# Nanobody design against a Burkholderiales HTH OST-type domain-containing protein

Target sequence: MGAAGCVSALREAIFALAVDGWASVDAAADWISAQYPDQTPEKYGCRTWRQVIHESRRFDLRYRDEDCRKQAWYQERTKVQKVGR

Starting nanobody, numbered sequentially along the chain: QVQLQESGGGLEQAGDSLRLSCAASGLTSNKYVSGWFRQAPGKEREFVAYIFGKSGSRYYTNSVKGRFTISRDNAKNTVYLQMNSLKPEDTAVYYCARSTNFGIIRDEGTYDYWGQGTQVTVSS

Predicted complex (target, then binder):
Amino acid sequence: MGAAGCVSALREAIFALAVDGWASVDAAADWISAQYPDQTPEKYGCRTWRQVIHESRRFDLRYRDEDCRKQAWYQERTKVQKVGR
Amino acid sequence: QVQLQESGGGLEQAGDSLRLSCAASGLTSNKYVSGWFRQAPGKEREFVAYIFGKSGSRYYTNSVKGRFTISRDNAKNTVYLQMNSLKPEDTAVYYCARSTNFGIIRDEGTYDYWGQGTQVTVSS
């Protein structure tokens, strides 16, 4: 199962965790490890889910200051933006 | 057998604080999600907050963000809800819930184990 499996798992995690389309990367990692225990960043050539998110180019990453620490959050990019391909 | 027991509910004045506890027995893994839900009289039960046992990642419904804090103590197998700046609209029965089989975390149907509920009443 290649890179397509990692993107699918990350999308499912957003649907499971978010209200506004944003999900915590740490929450997504927990969710995927429980739902799909054999899906890991290493199987996709990465060390972390954050790296998978970045390298796939399918998601936006932002940091939010919550509980006195920065936490990474991600959302799926939309197709409606017509920026150069 | 998994059991959840809420405690800490009561009658408070607006602006006061209250801490709810949810002690779990029968589960010892940190691979869980725990949530708080509440149900006001005549309304559907609504999501308040969740926390993942392993990472401690947490999320809040907008109406409580900045006022409520969810936390956990894995050694005591207990999850807490610290409620600050209480308002009359926070009056509800508060339920804790837990799942080790993750689905849509804001959906009450995802949670396998539920407490009996604890009443929180906030007067002006």

All structures and outcomes here are computed, and none has been measured at the bench.

Round 1. K54N/R106F is predicted to make the nanobody bind about the same. In CDR2, Asn54 hydrogen-bonds to target Asp30, which Lys54 only grazes. In CDR3, Phe106 rests against target Leu17 but gives up the arginine's hydrogen bond to the target's Ala18 backbone and its packing with Ala18 and Val19. Binder Tyr50 also loses its hydrogen bond to the target's Leu17 backbone. Gains and losses may cancel, and the starting design remains the incumbent.

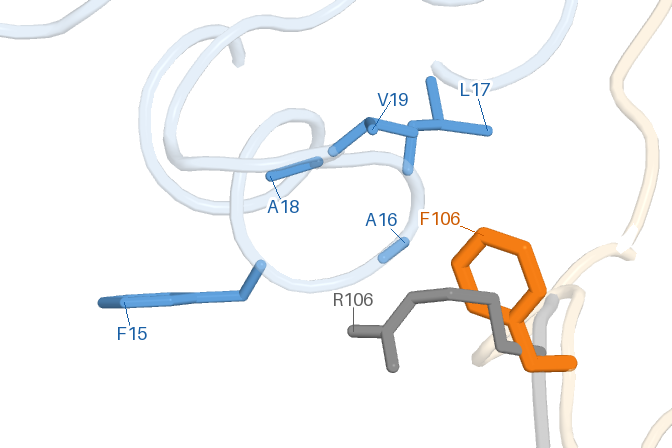
R106F is shown near target Leu17, Ala18 and Val19, with the old side chain gray, the new one orange and the target's residues blue. Only one of the repeated predictions is pictured each time, with dashes for its possible hydrogen bonds; some don't hold up in repeat predictions, and the text doesn't count them.

Round 2. The call for S55K is that predicted binding goes up. In CDR2, Ser55 hydrogen-bonds to target Asp30, whereas Lys55 lies along target Asp26, forms a salt bridge with it and makes a backbone hydrogen bond to target Arg69. Binder Lys54 takes over at Asp30 and framework Phe47 meets target Val19, although CDR3 loosens its contact with target Trp31. Engaging both aspartates plausibly explains the gain. S55K is carried forward.

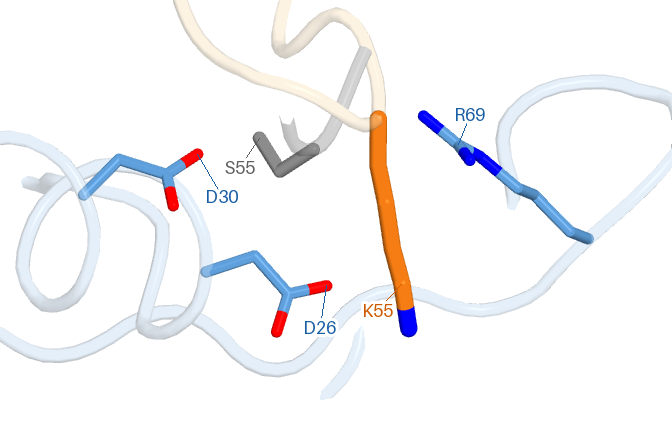
S55K is shown with target Asp26, Asp30 and Arg69.

Round 3. With Y50F/Y59G in CDR2, modelled binding is diminished. Phe50 lacks the hydroxyl that bonds to the target's Leu17 backbone, and it contacts target Val19 instead. Gly59 makes no steady contact, where Tyr59 covers target Leu17, Val19 and Trp73 and hydrogen-bonds to the Ser24 backbone. Tyrosine seems suited to this mix of nonpolar surface and exposed backbone, though either substitution could be responsible. Both tyrosines stay.

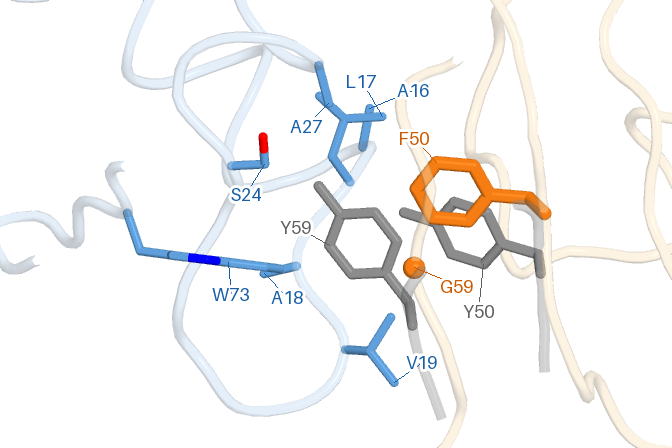
Y50F/Y59G is shown with target Leu17, Val19, Ser24 and Trp73.

Round 4. Between the incumbent and the F52L/I104R variant, the better predicted binder is the incumbent. Phe52 in CDR2 spans target Leu17, Ala27, Asp30 and Trp31, while Leu52 reaches only Asp30 and Trp31. Arg104 in CDR3 touches target Phe15, as the isoleucine does. The pose shifts, and binder Tyr50 loses its hold on target Leu17. Leucine may fill the site less well, but the new charge at 104 could also contribute.

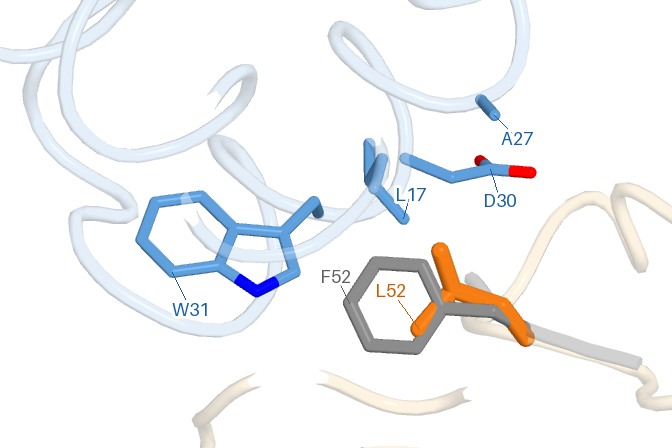
F52L is shown with target Leu17, Ala27, Asp30 and Trp31, with the old binder laid onto the new pose.

Round 5. K55R, computed against the incumbent, comes out negative for binding. Arg55 keeps the packing and salt bridge with target Asp26 but drops the backbone hydrogen bond to target Arg69. Nearby, binder Phe52 leaves target Ala27, Lys54 packs less against target Asp30, and Ser57 loses its hydrogen bond to target Ser24. Positive charge alone is apparently not enough, perhaps because the broader guanidinium group unsettles the loop. Lys55 stays.

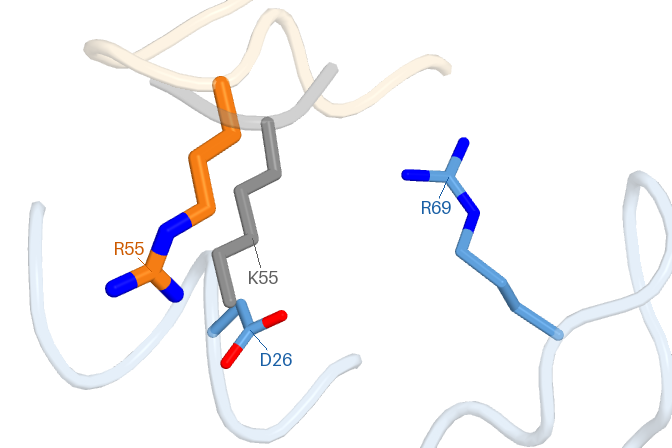
K55R is shown with target Asp26 and Arg69.

Round 6. The nanobody carrying Y50E/F52L is predicted to underperform the incumbent by a wide margin. It cannot be placed reliably on the target, so its contacts are unknown. Both rings that meet target Leu17 are gone, and one gives way to a carboxylate beside a nonpolar patch. Leu52 still allows a pose in round 4, which casts suspicion on Glu50 or the combination.

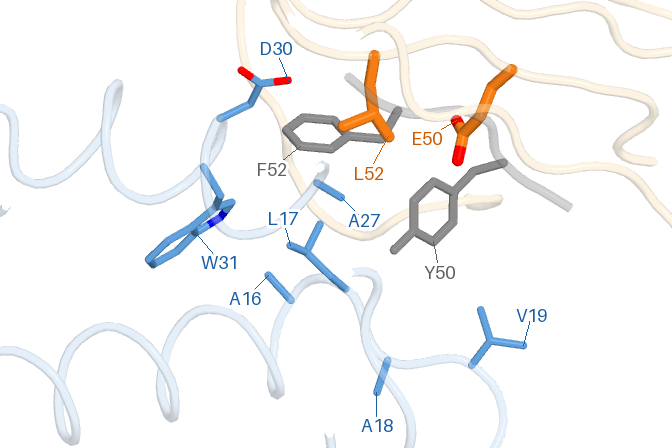
Y50E/F52L is shown with target Leu17, Val19, Ala27 and Trp31.

Round 7. F52S/G53S makes the nanobody bind far worse in the prediction, and no dependable complex emerges. Serine is too small and polar to replace the phenyl ring between target Leu17 and Trp31. Binder Gly53 only brushes target Asp30, but it may permit a turn in CDR2 that a side chain would hinder. The effects cannot be separated, and neither substitution is kept.

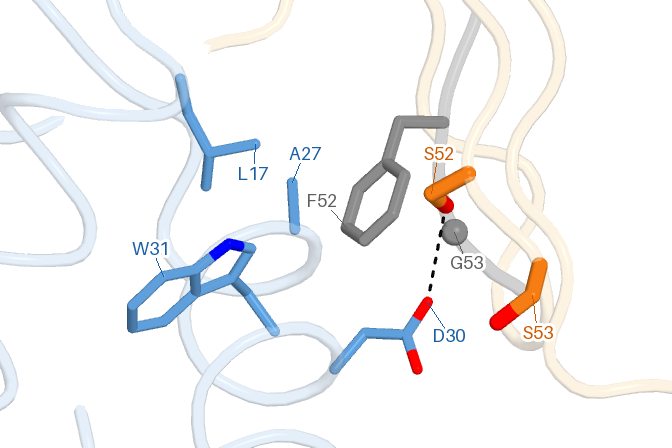
F52S/G53S is shown with target Leu17, Ala27, Asp30 and Trp31.

Round 8. For F102L/I105L in CDR3, the computed call is that binding rises. Leu102 gives up the phenylalanine's contact with target Ala34, stays against Trp31 and Gln35, and adds a backbone hydrogen bond to Trp31. Leu105 preserves the main-chain hydrogen bond with target Ala16 and now nestles against Leu17, while binder Arg106 gains contact with target Val19. The leucines may seat the loop more snugly, though neither earns the credit alone. Both join the incumbent.

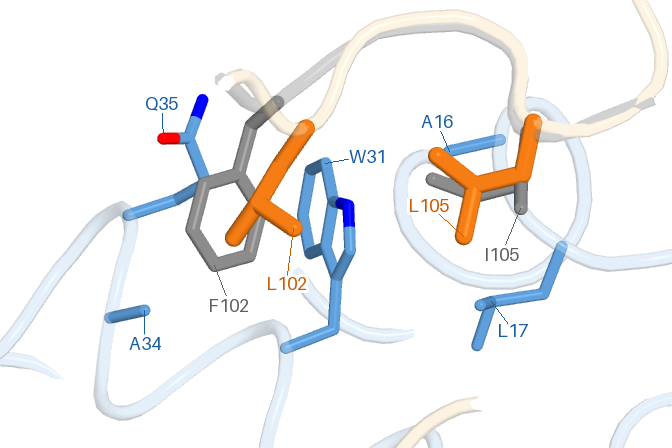
F102L/I105L is shown with target Ala16, Leu17, Trp31, Ala34 and Gln35.

Round 9. With L105R, predicted binding is greatly diminished, and the variant finds no convincing position on the target. Leu105 lies against target Leu17 and pairs its backbone with that of target Ala16. Arginine probably forces a charge into a nonpolar site that accommodates both isoleucine and leucine. As a lone substitution, it gives clear evidence about this position. Leu105 stays.

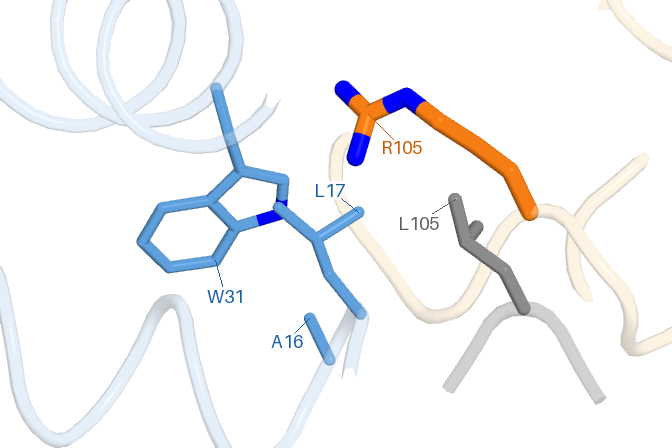
L105R is shown with target Ala16, Leu17 and Trp31.

Round 10. Of the incumbent and the Y50L/F52M variant, the incumbent is expected to bind far better. The variant's placement is too uncertain to yield contacts. Both new residues are hydrophobic, but Leu50 cannot reproduce the tyrosine's hydrogen bond to the target's Leu17 backbone, and Met52 offers a flexible chain in place of a flat ring. Nonpolar character alone appears insufficient for this pair.

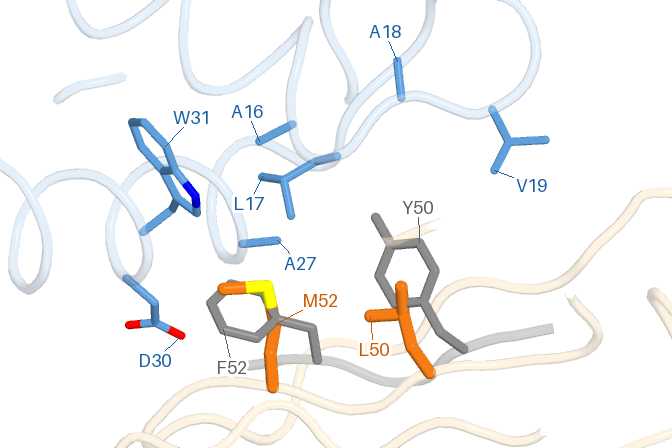
Y50L/F52M is shown with target Leu17, Val19, Ala27 and Trp31.

Round 11. Computed against the incumbent, R58K/I104F is strongly negative for binding. Lys58 in CDR2 keeps the arginine's salt bridge with target Asp67. Phe104 retains contact with target Phe15 and extends to Ala16, while binder Leu102 trades target Gln35 for Ala34. These modest differences do not explain so large a drop. The incumbent stands.

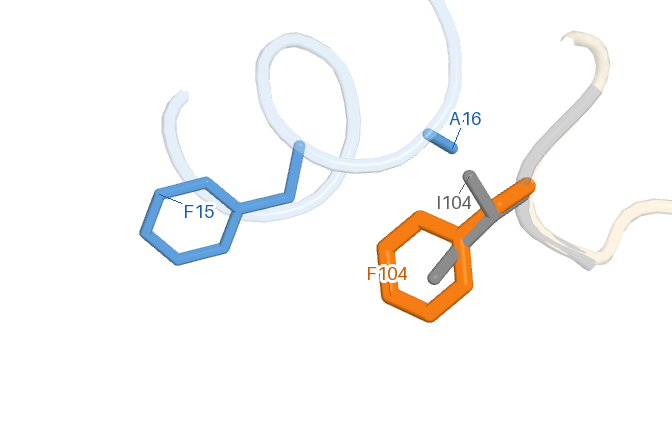
I104F is shown with target Phe15 and Ala16.

Round 12. The nanobody carrying R58K/G103V outperforms the incumbent in predicted binding. Lys58 again bridges to target Asp67. Val103 in CDR3 only skims target Ala16, where the glycine skims Ala16 and Trp31, and binder Leu102 loses contact with target Gln35. The contacts do not account for the gain, although valine might stiffen the loop. Because Lys58 appears in both rounds, Phe104 becomes the likelier cause of the drop in round 11. R58K and G103V are both carried forward.

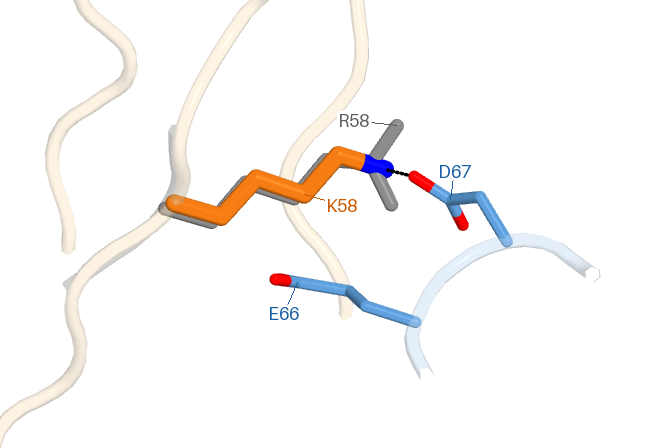
R58K is shown with target Glu66 and Asp67.

Round 13. K55T/L102F is predicted to make the nanobody bind far worse, leaving no trustworthy pose. Threonine cannot form the lysine's salt bridge with target Asp26, and Phe102 restores a bulkier group where Leu102 fits against target Trp31. The starting design docks with Phe102 and an uncharged residue at 55, so the severity may reflect threonine's branching or the other substitutions now present. Neither is kept.

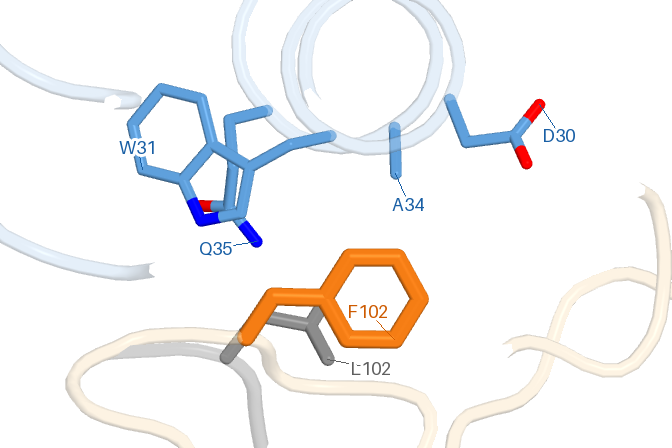
L102F is shown with target Asp30, Trp31, Ala34 and Gln35.

Round 14. The call for S57R in CDR2 is that modelled binding goes down. Ser57 hydrogen-bonds to target Ser24. Arg57 spreads across target Ser24, Asp26, Ala27 and Gln71, forming salt bridges with Asp26 and Glu66 and a hydrogen bond to Gln71. However, binder Lys55 loses its own salt bridge with Asp26. The neighboring cations seem to compete for that carboxylate, so a richer set of contacts brings no benefit. Ser57 stays.

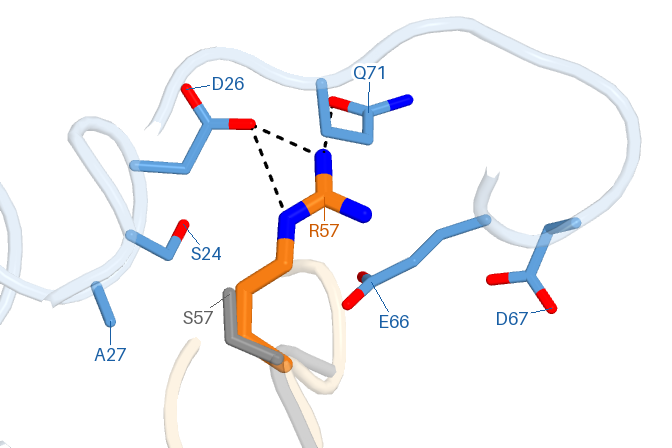
S57R is shown with target Ser24, Asp26, Glu66 and Gln71.

Round 15. Under F52A/K58M, computed binding is severely diminished, and the complex cannot be modelled with confidence. Alanine removes the ring that spans target Leu17, Ala27, Asp30 and Trp31, while methionine removes the charge that pairs with target Asp67. Either loss could matter, and both substitutions are discarded.

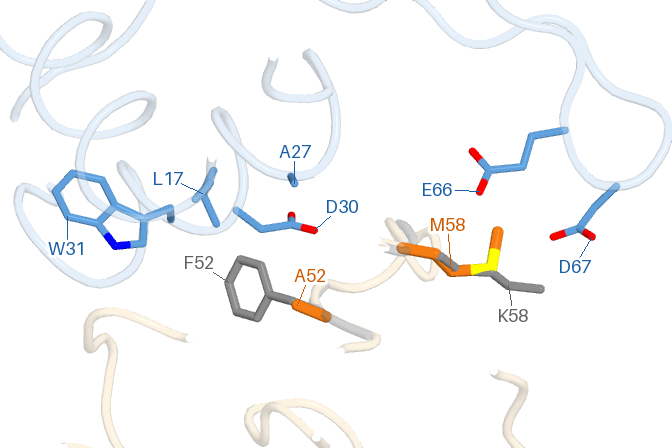
F52A/K58M is shown with target Leu17, Trp31 and Asp67, with the variant laid onto the earlier design's pose.

Round 16. Comparing G53D/S57K with the incumbent, the prediction strongly favors the incumbent. The variant has no reliable binding mode. Asp53 would put a negative charge near target Asp30 and remove the glycine's flexibility. Lys57 replaces the serine that bonds to target Ser24 and might compete with binder Lys55, as Arg57 seems to. These explanations remain tentative, and neither substitution is kept.

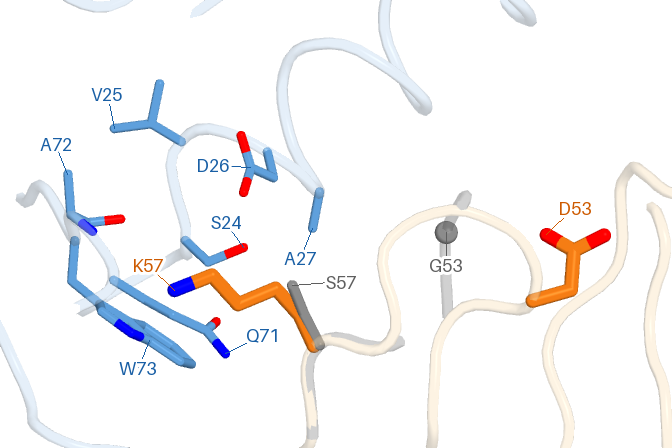
G53D/S57K is shown with target Ser24, Asp26 and Gln71, with the variant laid onto the earlier design's pose.

The best design is the round 12 variant, carrying S55K/R58K/F102L/G103V/I105L. It is predicted to bind far better than the starting nanobody, and its interface is modelled with confidence.

Final sequence: QVQLQESGGGLEQAGDSLRLSCAASGLTSNKYVSGWFRQAPGKEREFVAYIFGKKGSKYYTNSVKGRFTISRDNAKNTVYLQMNSLKPEDTAVYYCARSTNLVILRDEGTYDYWGQGTQVTVSS

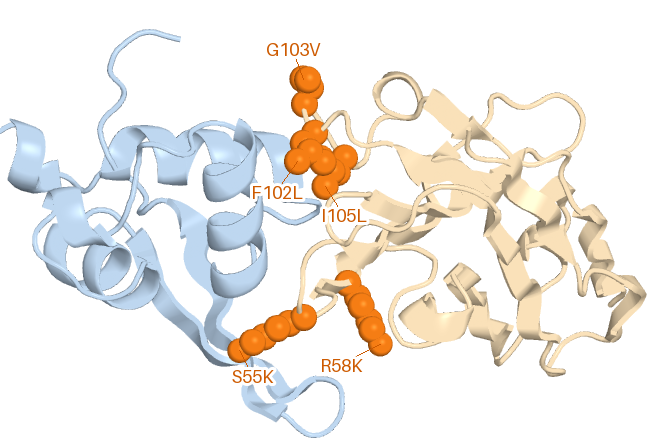
The whole final complex is shown with the target pale blue, the binder pale orange and the side chains that differ from the start as orange spheres.

The predictions favor a binder that covers the target's nonpolar patch around Leu17, Val19 and Trp31 while hydrogen-bonding to the exposed backbone beside it. In CDR2, that means Tyr50, Phe52 and Tyr59. Every variant that replaces one of these rings fares worse, although each carries a second substitution. In CDR3, they favor aliphatic side chains, with Leu102 against target Trp31, Ile104 against Phe15 and Leu105 against Leu17. Val103 accompanies them, with its own contribution unresolved.

Around that patch, the predictions favor well-placed positive charges. Binder Lys55 pairs with target Asp26, and the evidence for it is the most direct. Binder Lys54 meets target Asp30, Lys58 pairs with target Asp67, and framework Lys65 pairs with target Asp20. Small residues, Gly53 and Ser57, appear to suit the positions in between. Arginine is best avoided at binder positions 55, 57 and 105, and the paired substitutions also counsel against a bulky ring at 104 or an acid at 50 or 53.